# Mutating a nanobody against a YbaB/EbfC protein

The target was a YbaB/EbfC family DNA-binding protein from Amycolatopsis, or possibly one domain of it. The site of interest comprised a β-strand, part of a helix and nearby loops.

Target sequence: MAAEPDLRTSVPRRSTVQVSHSSHDGAISVVVSLDGQVRDLQLADTVSSRPAAQLAKDILECIHSAQALFDPGPATR

Starting nanobody (VHH): EVQLVESGGGLVQPGGSLTLSCAASGFTLSSYPMAWYRQAPGKKRELVAGIFSDGPTAYMDSVKGRFTISRDNAKNSVYLQMNSLRAEDTAVYYCATFTGPSIRALLNQNADLWGQGTLVTVSS

Predicted starting complex, target first:
Amino acid sequence: MAAEPDLRTSVPRRSTVQVSHSSHDGAISVVVSLDGQVRDLQLADTVSSRPAAQLAKDILECIHSAQALFDPGPATR
Amino acid sequence: EVQLVESGGGLVQPGGSLTLSCAASGFTLSSYPMAWYRQAPGKKRELVAGIFSDGPTAYMDSVKGRFTISRDNAKNSVYLQMNSLRAEDTAVYYCATFTGPSIRALLNQNADLWGQGTLVTVSS
Repeated sequence: MAAEPDLRTSVPRRSTVQVSHSSHDGAISVVVSLDGQVRDLQLADTVSSRPAAQLAKDILECIHSAQALFDPGPATR
Repeated sequence: EVQLVESGGGLVQPGGSLTLSCAASGFTLSSYPMAWYRQAPGKKRELVAGIFSDGPTAYMDSVKGRFTISRDNAKNSVYLQMNSLRAEDTAVYYCATFTGPSIRALLNQNADLWGQGTLVTVSS
């Protein structure tokens, strides 16, 4: 199959801007685009000392914190 | 009296670096989102980078990886480190502050306070 279309073929975005957020210790960093999608996740080597379940929880908290900037009101249900 | 004062603009060669500073007086800047904007001759003002009070940052794609926004709460200042400068980065750079925590306010340029601007010229 040919490569998927690049991002320009879906919806034009004004001034394409992305939000970066890092956990308090800087070990987890996420990038979220204007549509709320997670575009990147970076983990420092120091995360290897965490239990996998704790790491997963920490990643989700970091993602949710970045996404909250797009809608600062209560979480949607 | 409440104000933002930009500094650090100047003439620089392509590929060079500059650090812009934005000092706040009359209020504590760490409580508010801050952003840098730029306006090139004949163009609309555009968001360059933003930093939220709880740490998240935002960048326009054309500067991501080259520019870094940071905040120093002890100096009540925000900085824009600009590396790998290009001719198209030539503009007047403004800092701004916001009362709302939403990226929507930054994108709409709905700032509560603006600096007077500092000129950056990248000569080709």

All structures here were predicted, and every outcome was computed from them rather than measured. Numbering runs sequentially along each chain, following no antibody scheme, and residues belong to the binder unless marked as the target's.

## CDR2 and CDR3 at the strand and helix

Round 1 combined G55N and Y59A in CDR2 with S102N and R104W in CDR3: a better binder, by prediction. The starting nanobody had no reliable placement on the target, but this variant did. A59 paired its backbone with target Q18, N102 rested on target L69, and W104 lay against target F70 and hydrogen-bonded to its backbone. N55 had no consistent partner. No single mutation could be credited, and all four entered the reference, the best design so far and the basis for the next round.

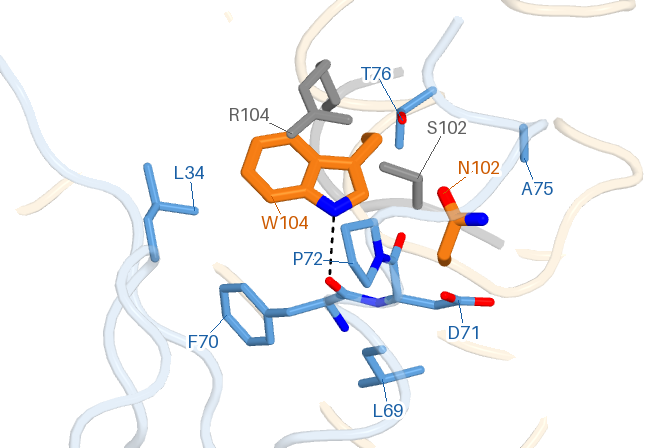
R104W and S102N near target L69, F70 and D71, with old side chains gray, new ones orange and target residues blue. The close-ups each come from a single predicted structure, whose polar contacts are dashed; the text follows the consensus of the predictions, so the two can differ.

When T57F was applied in round 2, predicted binding went down sharply. T57 had paired with target S20 through backbone hydrogen bonding, and the variant could not be placed reliably. Threonine's β-branched side chain favors an extended backbone, so it may have supported that pairing indirectly. T57 stayed.

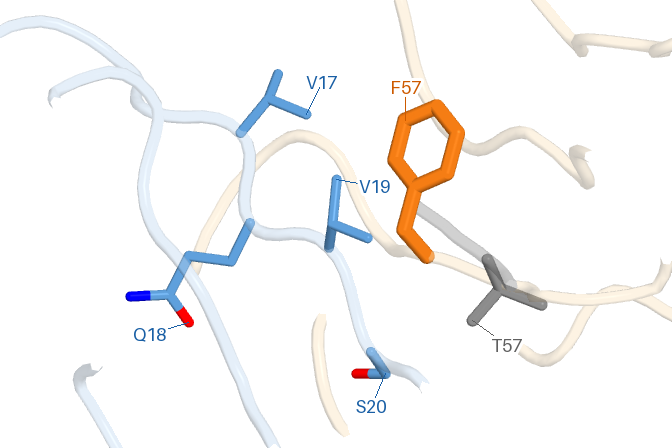
T57F overlaid on the reference pose, beside target V17 to S20.

What P56M did in round 3 was strengthen predicted binding greatly. Proline had touched target H21 and L69; methionine kept both and reached target S65 on the helix. N55 gained backbone hydrogen bonds with target H21 and S22, and A58 settled on target V19. The longer side chain probably filled the space between strand and helix better, while losing proline's ring may have freed the backbone to pair further. This became the reference.

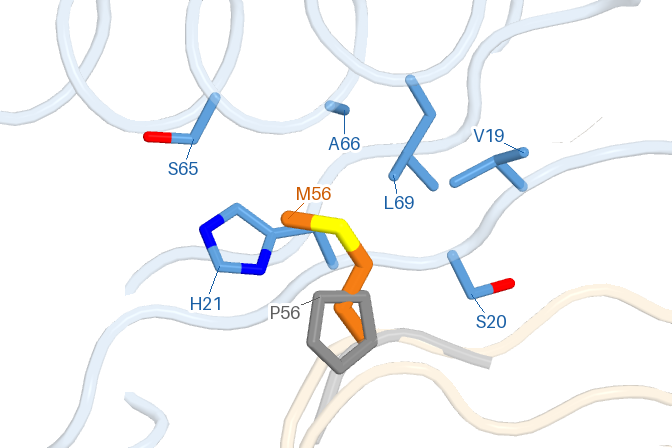
P56M among target H21, S65, A66 and L69.

When the binder took on F52W and L107V in round 4, its modelled engagement was enhanced. Both positions kept their partners, target L69 and L34 respectively, while I103 and W104 also came against target L34. The smaller valine may have let CDR3 sit closer, though its effect was not separated from the tryptophan's. Both mutations were carried forward.

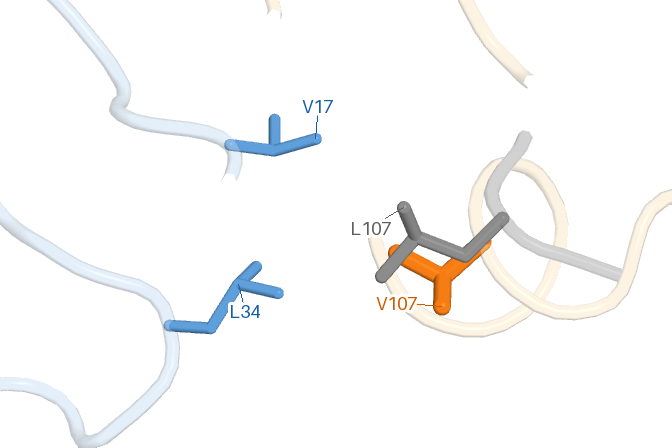
L107V near target V17 and L34.

With N55E, M56E, N102S and V107Y applied in round 5, expected binding was greatly reduced. The old residues had engaged the target's strand, helix, D71 and L34, and no dependable binding mode remained. Burying a charge at position 56 was a plausible cost, but any of the four could have contributed. None was kept.

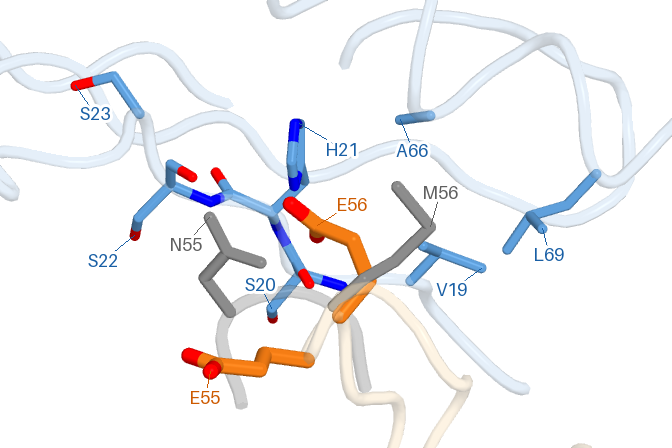
M56E and N55E overlaid on the reference pose, near target H21, S22 and L69.

Once the binder carried W104L, in round 6, its predicted affinity fell steeply. Tryptophan had covered target L34 and F70 and hydrogen-bonded to the latter's backbone; with leucine, the nanobody's placement became uncertain. Leucine lacks both the broad ring and a side-chain hydrogen-bond donor, suggesting that hydrophobicity alone was insufficient. W104 remained.

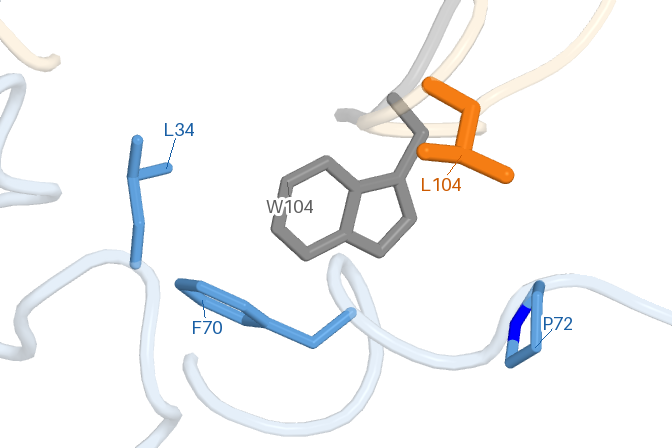
W104L overlaid on the reference pose, beside target L34, F70 and P72.

## In and around the CDR2 turn

Round 7 brought W52F, N55G, M56S and N102S: a far worse binder, as modelled. F52 still met target L69, and S102 still bonded to the backbone of target D71. However, G55 lost its hold on the strand, and S56 only grazed target H21 and S22. The nanobody shifted, bringing I103 onto target V19 and breaking K64's hydrogen bond to target Q18. The losses pointed to positions 55 and 56 without isolating either. The reference stood.

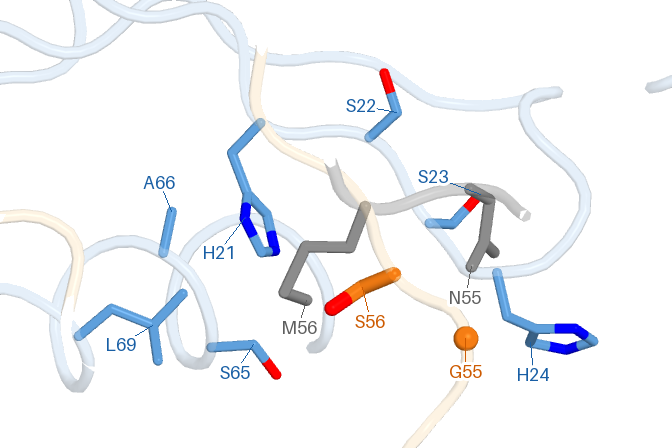
M56S and N55G near target H21, S22, S65 and L69.

When D54E was applied in round 8, computed binding stayed about flat. Neither acidic residue contacted the target consistently, which probably explained the tolerance. M56 picked up target A66, and N55 stopped resting against target S22. The reference kept D54.

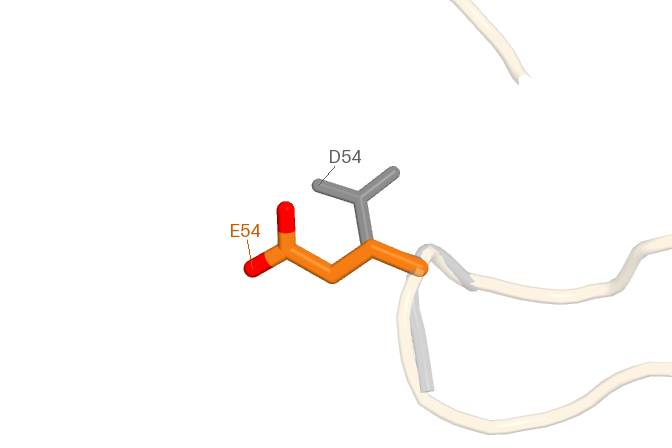
D54E, with no target residue near enough to draw.

## The hydrophobic patch and the paired strand

The predicted effect of W52F with W104F, in round 9, was to weaken binding greatly. Position 52 still met target L69. F104 kept target F70 but lost the hydrogen bond and the contact with target L34, and N102 released target D71. New contacts from M56 to target A66 and I103 to target V19 did not compensate. Position 104 seemed the likelier cause, and neither mutation was retained.

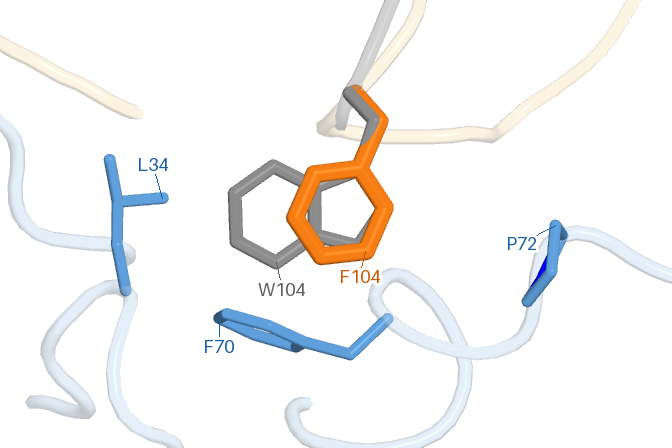
W104F beside target L34, F70 and P72.

When the binder took on A58L in round 10, its modelled engagement was severely impaired. Alanine had fitted against target V19, whereas leucine merely brushed target V17 to V19. The backbone bonds from A59 to target Q18 and D61 to target T16 disappeared, as did L47's contact with target V17. The extra bulk probably pried the strands apart. Although K44, M60 and W104 found target R8, P12 and R14 respectively, the mutation was dropped.

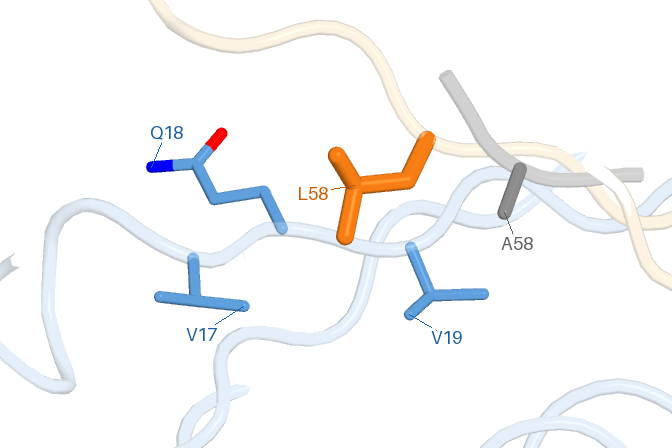
A58L alongside target V17, Q18 and V19.

With W52F, N55G, A59Y and V107L applied in round 11, expected binding was heavily reduced. These returns to starting residues altered positions facing the target's strand, L69 and L34, and left no trustworthy pose from which to assign blame. The reference was unchanged.

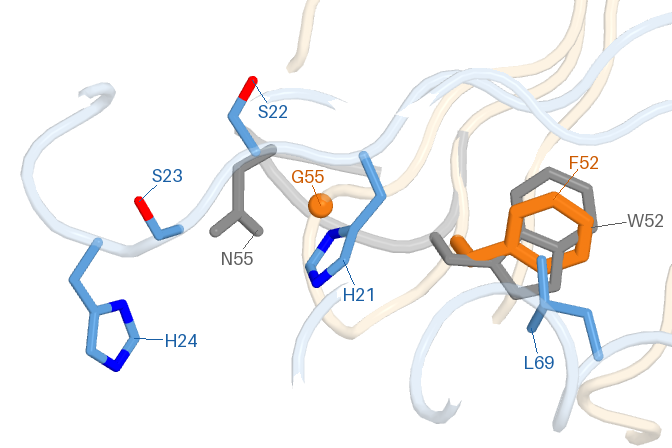
N55G and W52F overlaid on the reference pose, near target H21, S22 and L69.

## Hydrogen bonds to the target backbone

Once the binder carried T57A and N102L, in round 12, its predicted affinity dropped sharply. T57 and N102 had bonded to the backbones of target S20 and D71, and the variant had no convincing placement. Alanine favors strands less than threonine, and leucine's side chain cannot hydrogen-bond, so either might have mattered. Both were discarded.

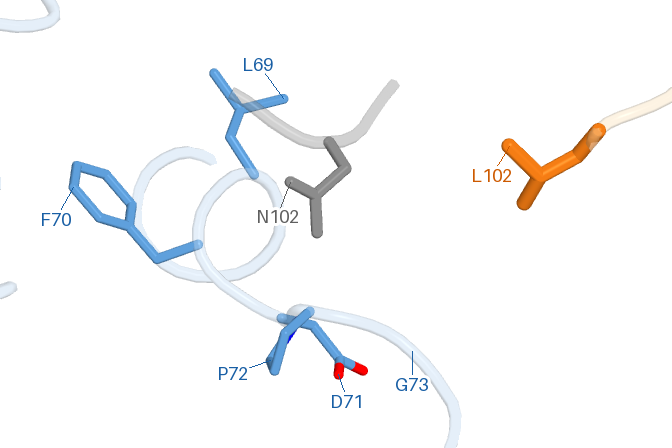
N102L overlaid on the reference pose, near target L69 to G73.

Round 13 tested N55G alone: a much poorer binder, by prediction. Asparagine had hydrogen-bonded to target H21 and S22, and without it the pose was unresolved. Glycine probably both removed a side-chain anchor and loosened the turn. N55, which had lacked a partner in round 1, now appeared important and was kept.

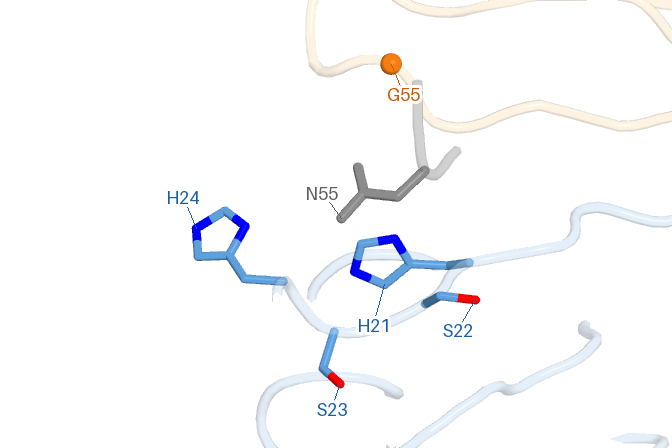
N55G overlaid on the reference pose, beside target H21 to H24.

When W104Y was applied in round 14, computed binding went far down. Like phenylalanine, tyrosine lay on target F70 without bonding to its backbone or reaching target L34, and N102 again lost target D71. A hydroxyl apparently could not substitute for the shape and NH of tryptophan's indole ring. W104 stayed.

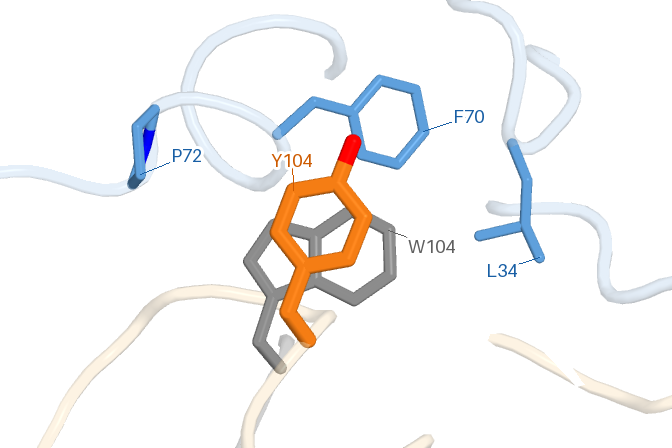
W104Y beside target L34, F70 and P72.

## Side chains facing the helix

What M56T did in round 15 was weaken predicted binding greatly. Methionine had spanned target H21, S65 and L69, while the threonine variant could not be positioned with confidence. A short, polar side chain was probably unable to bridge strand and helix. M56 was retained.

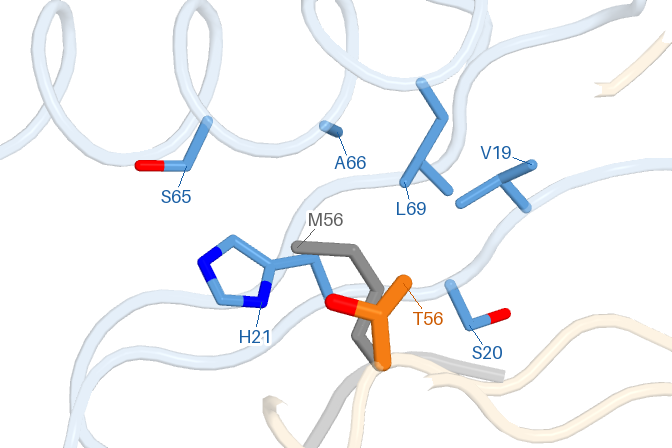
M56T overlaid on the reference pose, among target H21, S65 and L69.

When the binder took on M56L, A59Y, P101R and I103L in round 16, its modelled engagement was badly impaired. L56 exchanged target S65 for A66, Y59 still paired with target Q18, and R101, like proline, only skimmed target L69. L103 kept isoleucine's contacts and added target V19, while V107 lost target L34. These modest changes did not explain so large a drop. The reference stood.

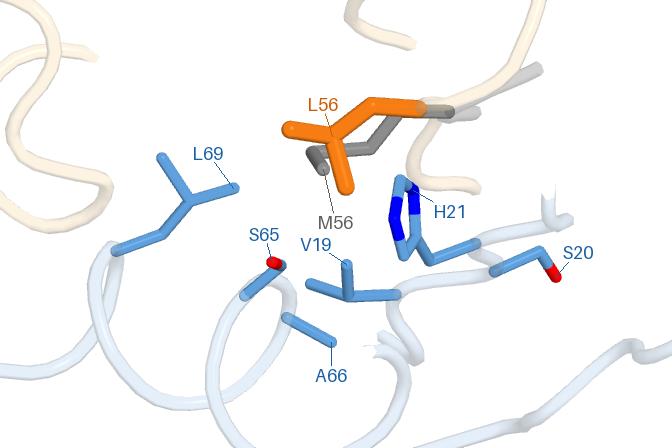
M56L among target H21, S65, A66 and L69.

## What the target wanted from a binder

The best design came from round 4 and carried F52W, G55N, P56M, Y59A, S102N, R104W and L107V. It was predicted to bind far better than the start, with moderate confidence in its interface.

Final sequence: EVQLVESGGGLVQPGGSLTLSCAASGFTLSSYPMAWYRQAPGKKRELVAGIWSDNMTAAMDSVKGRFTISRDNAKNSVYLQMNSLRAEDTAVYYCATFTGPNIWALVNQNADLWGQGTLVTVSS

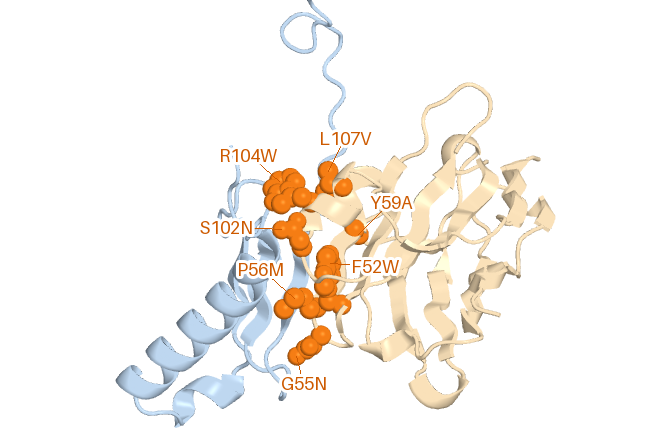
The final complex, with the target pale blue, the binder pale orange and side chains differing from the start as orange spheres.

The predictions favored backbone pairing along the target strand, with N55, T57, A59 and D61 meeting target S22, S20, Q18 and T16. Side chains mattered even there: asparagine was preferred at 55, threonine at 57 and a small alanine at 58. Long, flexible, nonpolar M56 linked that strand to the helix.

They also favored hydrophobic cover over target L34, L69 and F70. Tryptophan at 104, combining a broad ring with a hydrogen bond, outperformed smaller replacements. W52, I103 and V107 completed the cover, and polar N102 bonded to target D71, although none of these four was tested alone.

The changes to avoid, by these predictions, were glycine at 55, proline or short polar residues at 56, bulk at 57 or 58, and a smaller side chain at 104. Position 54, away from the contact surface, tolerated a conservative swap.